# A nanobody against an archaeal HIT family hydrolase

The target was an archaeal protein of the group comprising diadenosine tetraphosphate (Ap4A) hydrolase and other HIT family hydrolases. Its site combined a hydrophobic patch, formed largely by helix and strand residues, with loops rich in polar and charged side chains.

Target sequence: MSDSNECVFCEIIDGIRDATVLVETNECICVLDKYPVNKEHALALPKAHVQHLNEFDTLSFYPFLERAITRVRQQYQPDGLNVGINDGSVAGQTIPHLHWHIIPRYNGDTKDPTGGVRGVIPSERTY

Starting nanobody (VHH) sequence: EVQLVESGGGVVQPGRSLRLSCAASGFTFSNHAMHWVRQAPGKGLEWIGNIGSLGKTKYNPSLKSLVTISRDDSTNTLYLQMNSLRAEDTAIYYCARASVGSRVIAYWGKGTLVTVSS

The predicted pose of the binder on its target:
Amino acid sequence: MSDSNECVFCEIIDGIRDATVLVETNECICVLDKYPVNKEHALALPKAHVQHLNEFDTLSFYPFLERAITRVRQQYQPDGLNVGINDGSVAGQTIPHLHWHIIPRYNGDTKDPTGGVRGVIPSERTY
Amino acid sequence: EVQLVESGGGVVQPGRSLRLSCAASGFTFSNHAMHWVRQAPGKGLEWIGNIGSLGKTKYNPSLKSLVTISRDDSTNTLYLQMNSLRAEDTAIYYCARASVGSRVIAYWGKGTLVTVSS
């Protein structure tokens, strides 16, 4: 278990760190990423400080994730989305607090987007 | 809606101790940092300290040795223990919570008056 007192998301929830909040419920928040991959990159996460998918009731979170995705679509009108999670440092998790990336995609934002999330291993992006 | 209700204030003699309580409702108490703030007559607001969602406390350095903040997440209650009370501790004591994503305290109780007098 990581120390939540050093977590940037817990700092946002505690009101110690500023963030743009798109959606908030008693248990969950969706905020804009400070270091976006693409314009309006959002993060959806539980307020509780948990790190991994197997420490969390993911099924109960999906209604919130759907609400967050809907808000991003309505507010920013992207042409597509990549939605995903990095579970553990080996998969690229840099903040040890479970969060879903919602990455808006726009026509022409890359030369060849084929493969989508397969690109986490760049040599295997195409099949 | 967020509600914060302080209790435990009153008249107390110098040198005595007092514990204030704050009952919270309308939000998931265990997910949020909570603050105590006081206002002495004719003075501005003075931040006393806070307690984070995982129990870590921070205090105003000038009050650190005099107060202890604690929380009971099972009863949604925030506490302020004050010891060795002095006349200068006479104030209205407020329980408070910040907004998510903002350092501004947005939710305040009505306060409870503590008067330290012989």

Residues are numbered sequentially along each chain, without an antibody numbering scheme. All structures and binding outcomes were computational predictions, and none was measured. Each design was made from, and compared with, the best one so far, called the incumbent.

## CDR1 and the polar rim

Mutating the binder's Asn31 to Phe was predicted to weaken binding greatly. Asn31 had hydrogen-bonded to the target's Glu27 and the backbone of its Asn26, while resting against Lys47. Phenylalanine has no polar side-chain group, which may explain the loss, although the variant could not be placed reliably on the target.

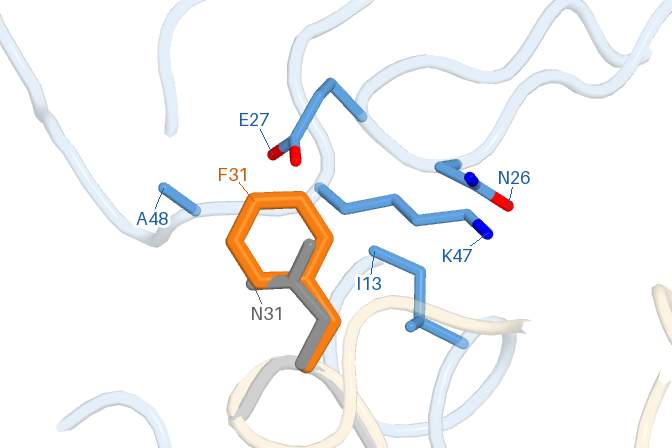
Asn31 to Phe is overlaid on the incumbent's pose, with the old side chain gray, the new one orange and target residues, including Asn26, Glu27 and Lys47, blue. Each close-up shows one of several predicted models, with close polar atoms joined by dashes; some don't hold up in repeat predictions, and the text doesn't count them.

A design combining Asn31 to Tyr with Leu54 to Arg scored far below the incumbent. It altered both the CDR1 hydrogen-bonding position and a CDR2 contact with the target's Ser4. With no dependable pose, neither mutation could be blamed individually.

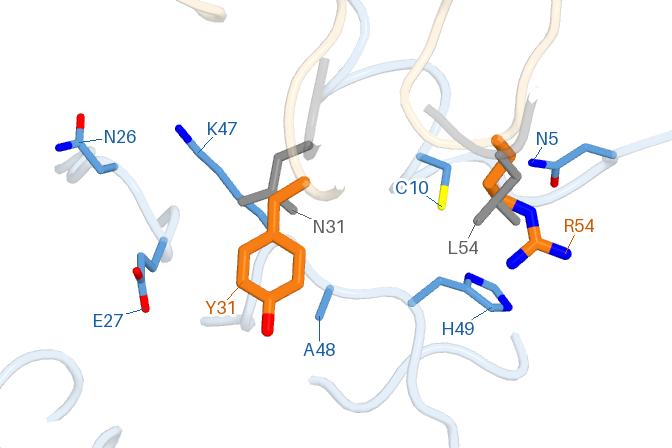
Asn31 to Tyr and Leu54 to Arg appear with target residues including Asn5, Glu27 and Lys47.

Thr28 to Asn, paired with Arg103 to Trp, gave a predicted loss. Thr28 had hydrogen-bonded to the target's Glu27, while Arg103 in CDR3 had lain against target Ile16 and formed a salt bridge with Asp18. Disturbing either site might have been costly, but the new arrangement was uncertain.

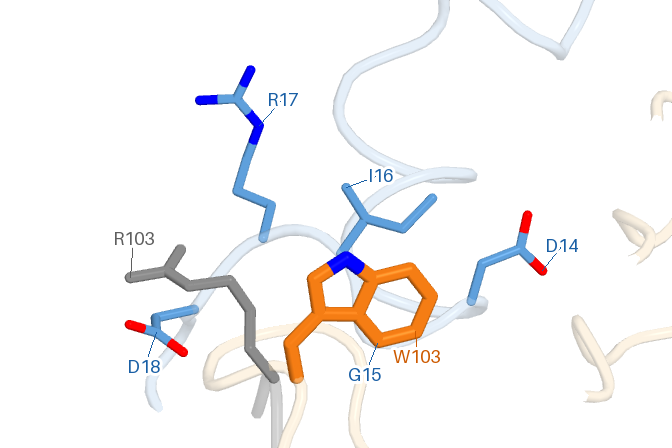
Arg103 to Trp is overlaid on the incumbent's pose near target Ile16 and Asp18.

Thr28 to Ile together with Lys56 to Arg also underperformed in silico. Isoleucine removed the hydroxyl available to the target's Glu27, and arginine enlarged a side chain that had touched target Asn5. The missing hydroxyl was a plausible cause, though no reliable pose or single mutation confirmed it.

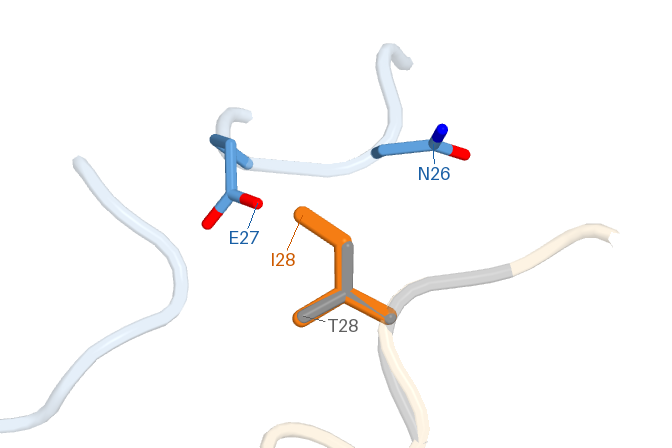
Thr28 to Ile is superimposed on the incumbent's pose beside target Asn26 and Glu27.

## CDR3 and the surface around the helix

Gly101 to Asn produced a large predicted loss. The glycine had made backbone-to-backbone hydrogen bonds with the target's Ile12 and Ala19. Such close approach of two main chains probably left little room for a side chain, and the variant had no well-defined placement.

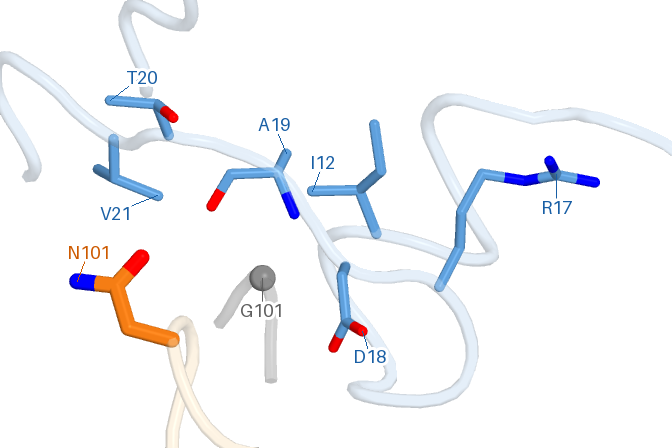
Gly101 to Asn is overlaid on the incumbent's pose near target Ile12 and Ala19.

Arg103 to Gln scored about level with the incumbent and was not retained. Glutamine kept the packing against target Ile16 but lost both the salt bridge and the backbone hydrogen bond to Asp18. Elsewhere, the binder's His32 gained packing against target Lys47. The charge pair therefore appeared dispensable, at least with these other contacts present.

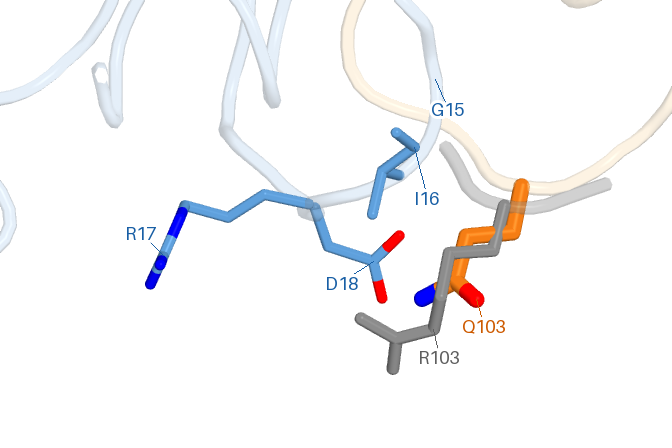
Arg103 to Gln is shown with target Gly15, Ile16, Arg17 and Asp18.

Combining Val100 to Tyr with Arg103 to Asp was predicted to weaken binding sharply. Val100 had nestled among the target's Ile12, Ile13, Glu24 and Ile29. Tyrosine may have crowded this patch, and aspartate may have repelled target Asp18, but no trustworthy pose distinguished these explanations.

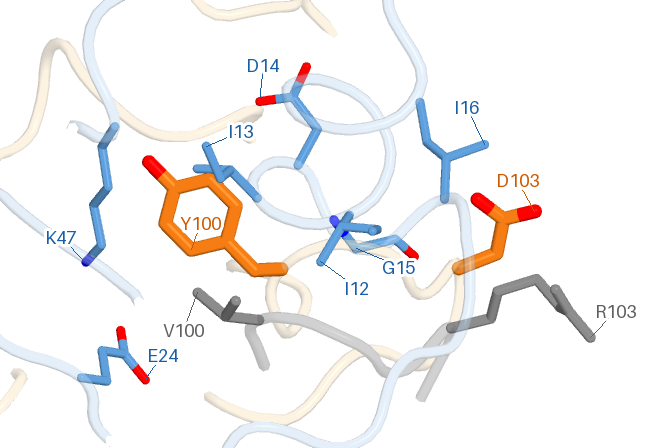
Val100 to Tyr and Arg103 to Asp are laid onto the incumbent's pose near target Ile12, Ile13 and Ile16.

The design carrying Ala33 to Asn scored below the incumbent. This CDR1 alanine had packed against the target's Asp14 and hydrogen-bonded to it through its own backbone. A larger side chain could have obstructed that approach, although the variant's geometry remained unresolved.

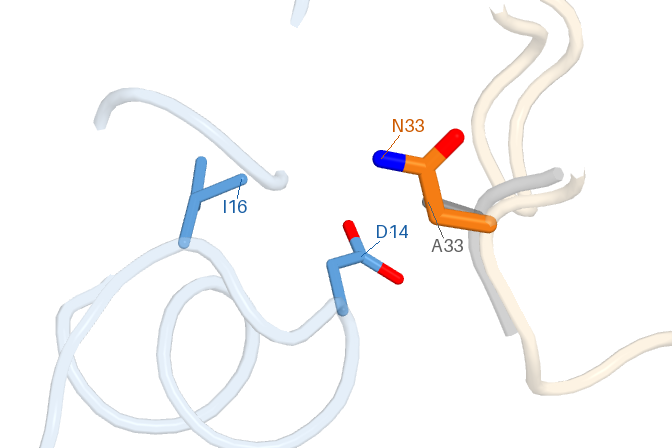
Ala33 to Asn is shown with target Asp14 and Ile16.

Leu54 to Tyr with Val100 to Ile underperformed in silico and yielded no reliable complex. Both mutations added bulk, one beside target Ser4 and the other in the hydrophobic patch. Even one extra carbon at position 100 may have been unwelcome, but the tyrosine could equally have been responsible.

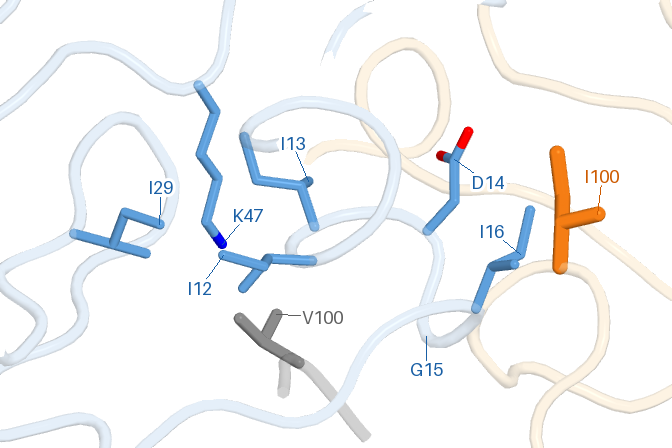
Val100 to Ile is overlaid on the incumbent's pose near target Ile12, Ile13 and Ile29.

Made alone, Val100 to Tyr gave a large predicted loss, so it did not need the accompanying Asp103 to do harm. Its contacts could not be assigned, but a large ring probably fitted poorly where compact valine had met three target isoleucines.

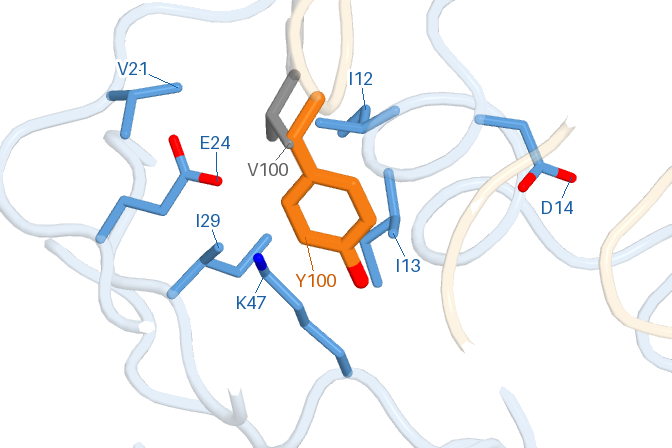
Val100 to Tyr is superimposed on the incumbent's pose among target Ile12, Ile13, Glu24 and Ile29.

## CDR2 and the target's N-terminal loop

Leu54 to Asn was predicted to strengthen binding, and this design became the incumbent. Leucine had packed against target Ser4, whereas asparagine only grazed Ser4 and Asn5. A small amide may have suited this polar loop better than a hydrophobic group. The contacts themselves did not explain the gain, since the binder also lost the hydrogen bonds from Asn31 to target Glu27 and from the Arg103 backbone to target Asp18.

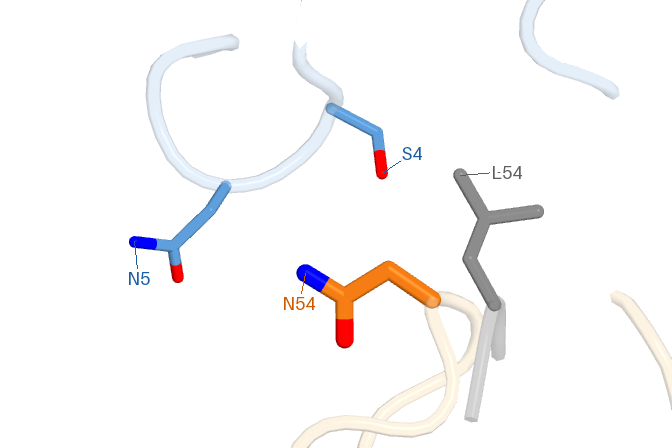
Leu54 to Asn is shown beside target Ser4 and Asn5.

## The edges and contact faces of CDR1 and CDR3

Phe27 to Tyr together with Ile105 to Leu scored far above the incumbent, and both were carried forward with Asn54. Position 27 only brushed target Asn26 before and after, and position 105 made no persistent target contact in either form. An effect on the binder's own loop conformations was conceivable, but the contacts offered no explanation, and neither mutation could be credited alone.

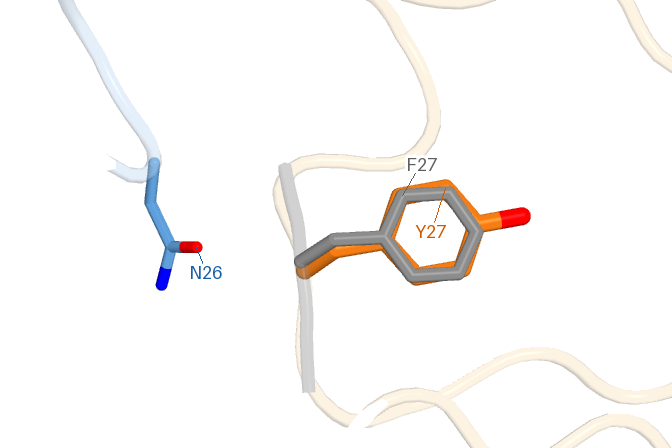
Phe27 to Tyr is shown beside target Asn26.

Val100 to Leu brought a large predicted loss and left the pose uncertain. Leucine is hydrophobic too, but it is longer than valine and branches farther from the backbone. Taken with the tyrosine and isoleucine designs, this suggested that the patch around target Ile12, Ile13 and Ile29 selected for size and shape.

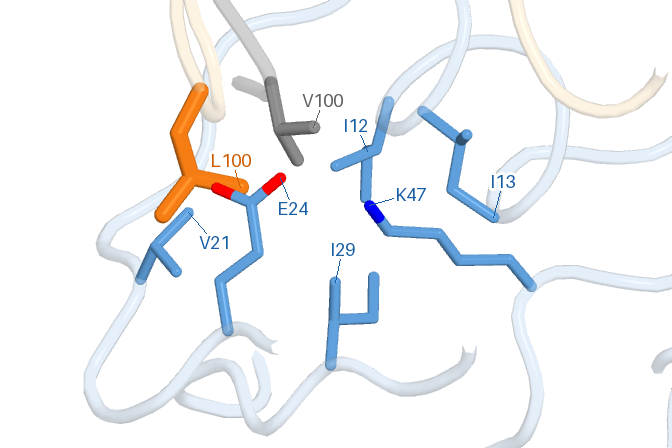
Val100 to Leu is overlaid on the incumbent's pose among target Ile12, Ile13, Val21 and Ile29.

Tyr27 to Asn, combined with Ser102 to Thr, underperformed greatly in silico. Tyr27 had made only glancing contact with target Asn26, as had Ser102 with target Gly15, Arg17 and Asp18. Such light contacts did not account for the loss, and no dependable structure showed whether the missing ring or the added methyl group mattered more.

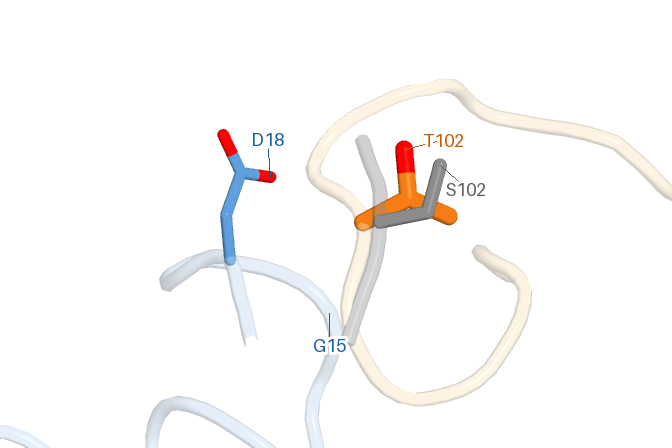
Ser102 to Thr is shown with target Gly15 and Asp18.

Tyr27 to Lys alone scored far below the incumbent, despite introducing a positive charge near target Glu27. The variant could not be positioned with confidence. Because phenylalanine and tyrosine had both been accommodated while hardly meeting the target, an aromatic ring here may have supported the shape of CDR1.

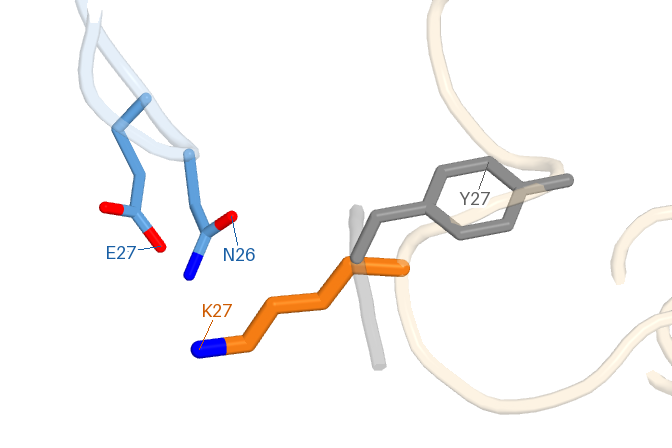
Tyr27 to Lys is shown with target Asn26 and Glu27.

Asn31 to Tyr gave a predicted gain and was retained. In the incumbent, Asn31 had merely rested against target Lys47. Tyrosine restored a hydrogen bond to target Glu27 and packed against Glu27, Lys47 and Ala48, apparently combining a broad contact surface with the polar group that phenylalanine lacked. The same mutation had fared badly alongside Arg54 in the starting binder, so either that partner or the different background probably mattered.

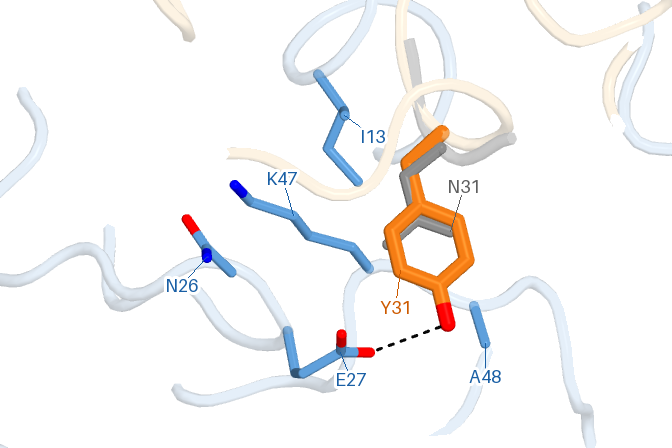
Asn31 to Tyr is shown with target residues including Glu27, Lys47 and Ala48.

## The assembled interface

This last incumbent was the best design overall. It carried Phe27 to Tyr, Asn31 to Tyr, Leu54 to Asn and Ile105 to Leu, scored far above the start, and had a confidently predicted interface.

Final nanobody sequence: EVQLVESGGGVVQPGRSLRLSCAASGYTFSYHAMHWVRQAPGKGLEWIGNIGSNGKTKYNPSLKSLVTISRDDSTNTLYLQMNSLRAEDTAIYYCARASVGSRVLAYWGKGTLVTVSS

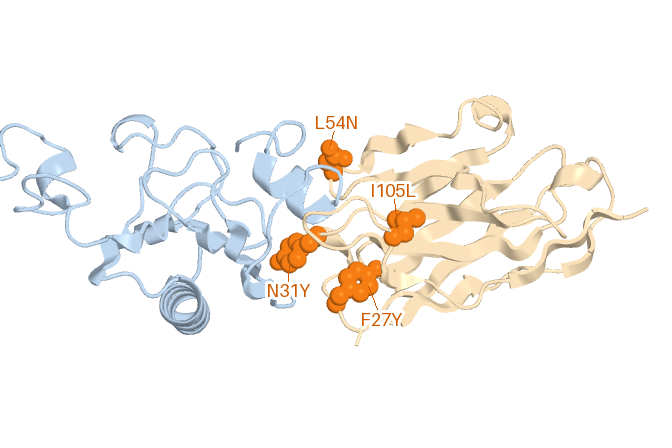
The whole final complex is shown with the target pale blue, the binder pale orange and the side chains that differ from the start as orange spheres.

At the center of the site, the predictions favored a compact CDR3 tip. The binder's Val100 fitted against target Ile12, Ile13, Val21, Glu24 and Ile29, while Gly101 paired with the target's backbone. Nearby, a small Ala33 met target Asp14, which also accepted hydrogen bonds from the binder's Ser53.

Around the rim, they favored side chains able to form hydrogen bonds: Thr28 and Tyr31 for target Glu27, His32 for target Lys47 and the Ile13 backbone, and Asn54, which in the final model bonded to target Asn5 beside the binder's Lys56. Position 103 accepted either arginine or glutamine against target Ile16. Tyr27 and Leu105 were favored as a pair despite making little or no target contact.

The changes to avoid, according to these predictions, were added bulk at binder positions 33, 100 and 101, loss of the aromatic ring at 27, and a side chain without a polar group at 31.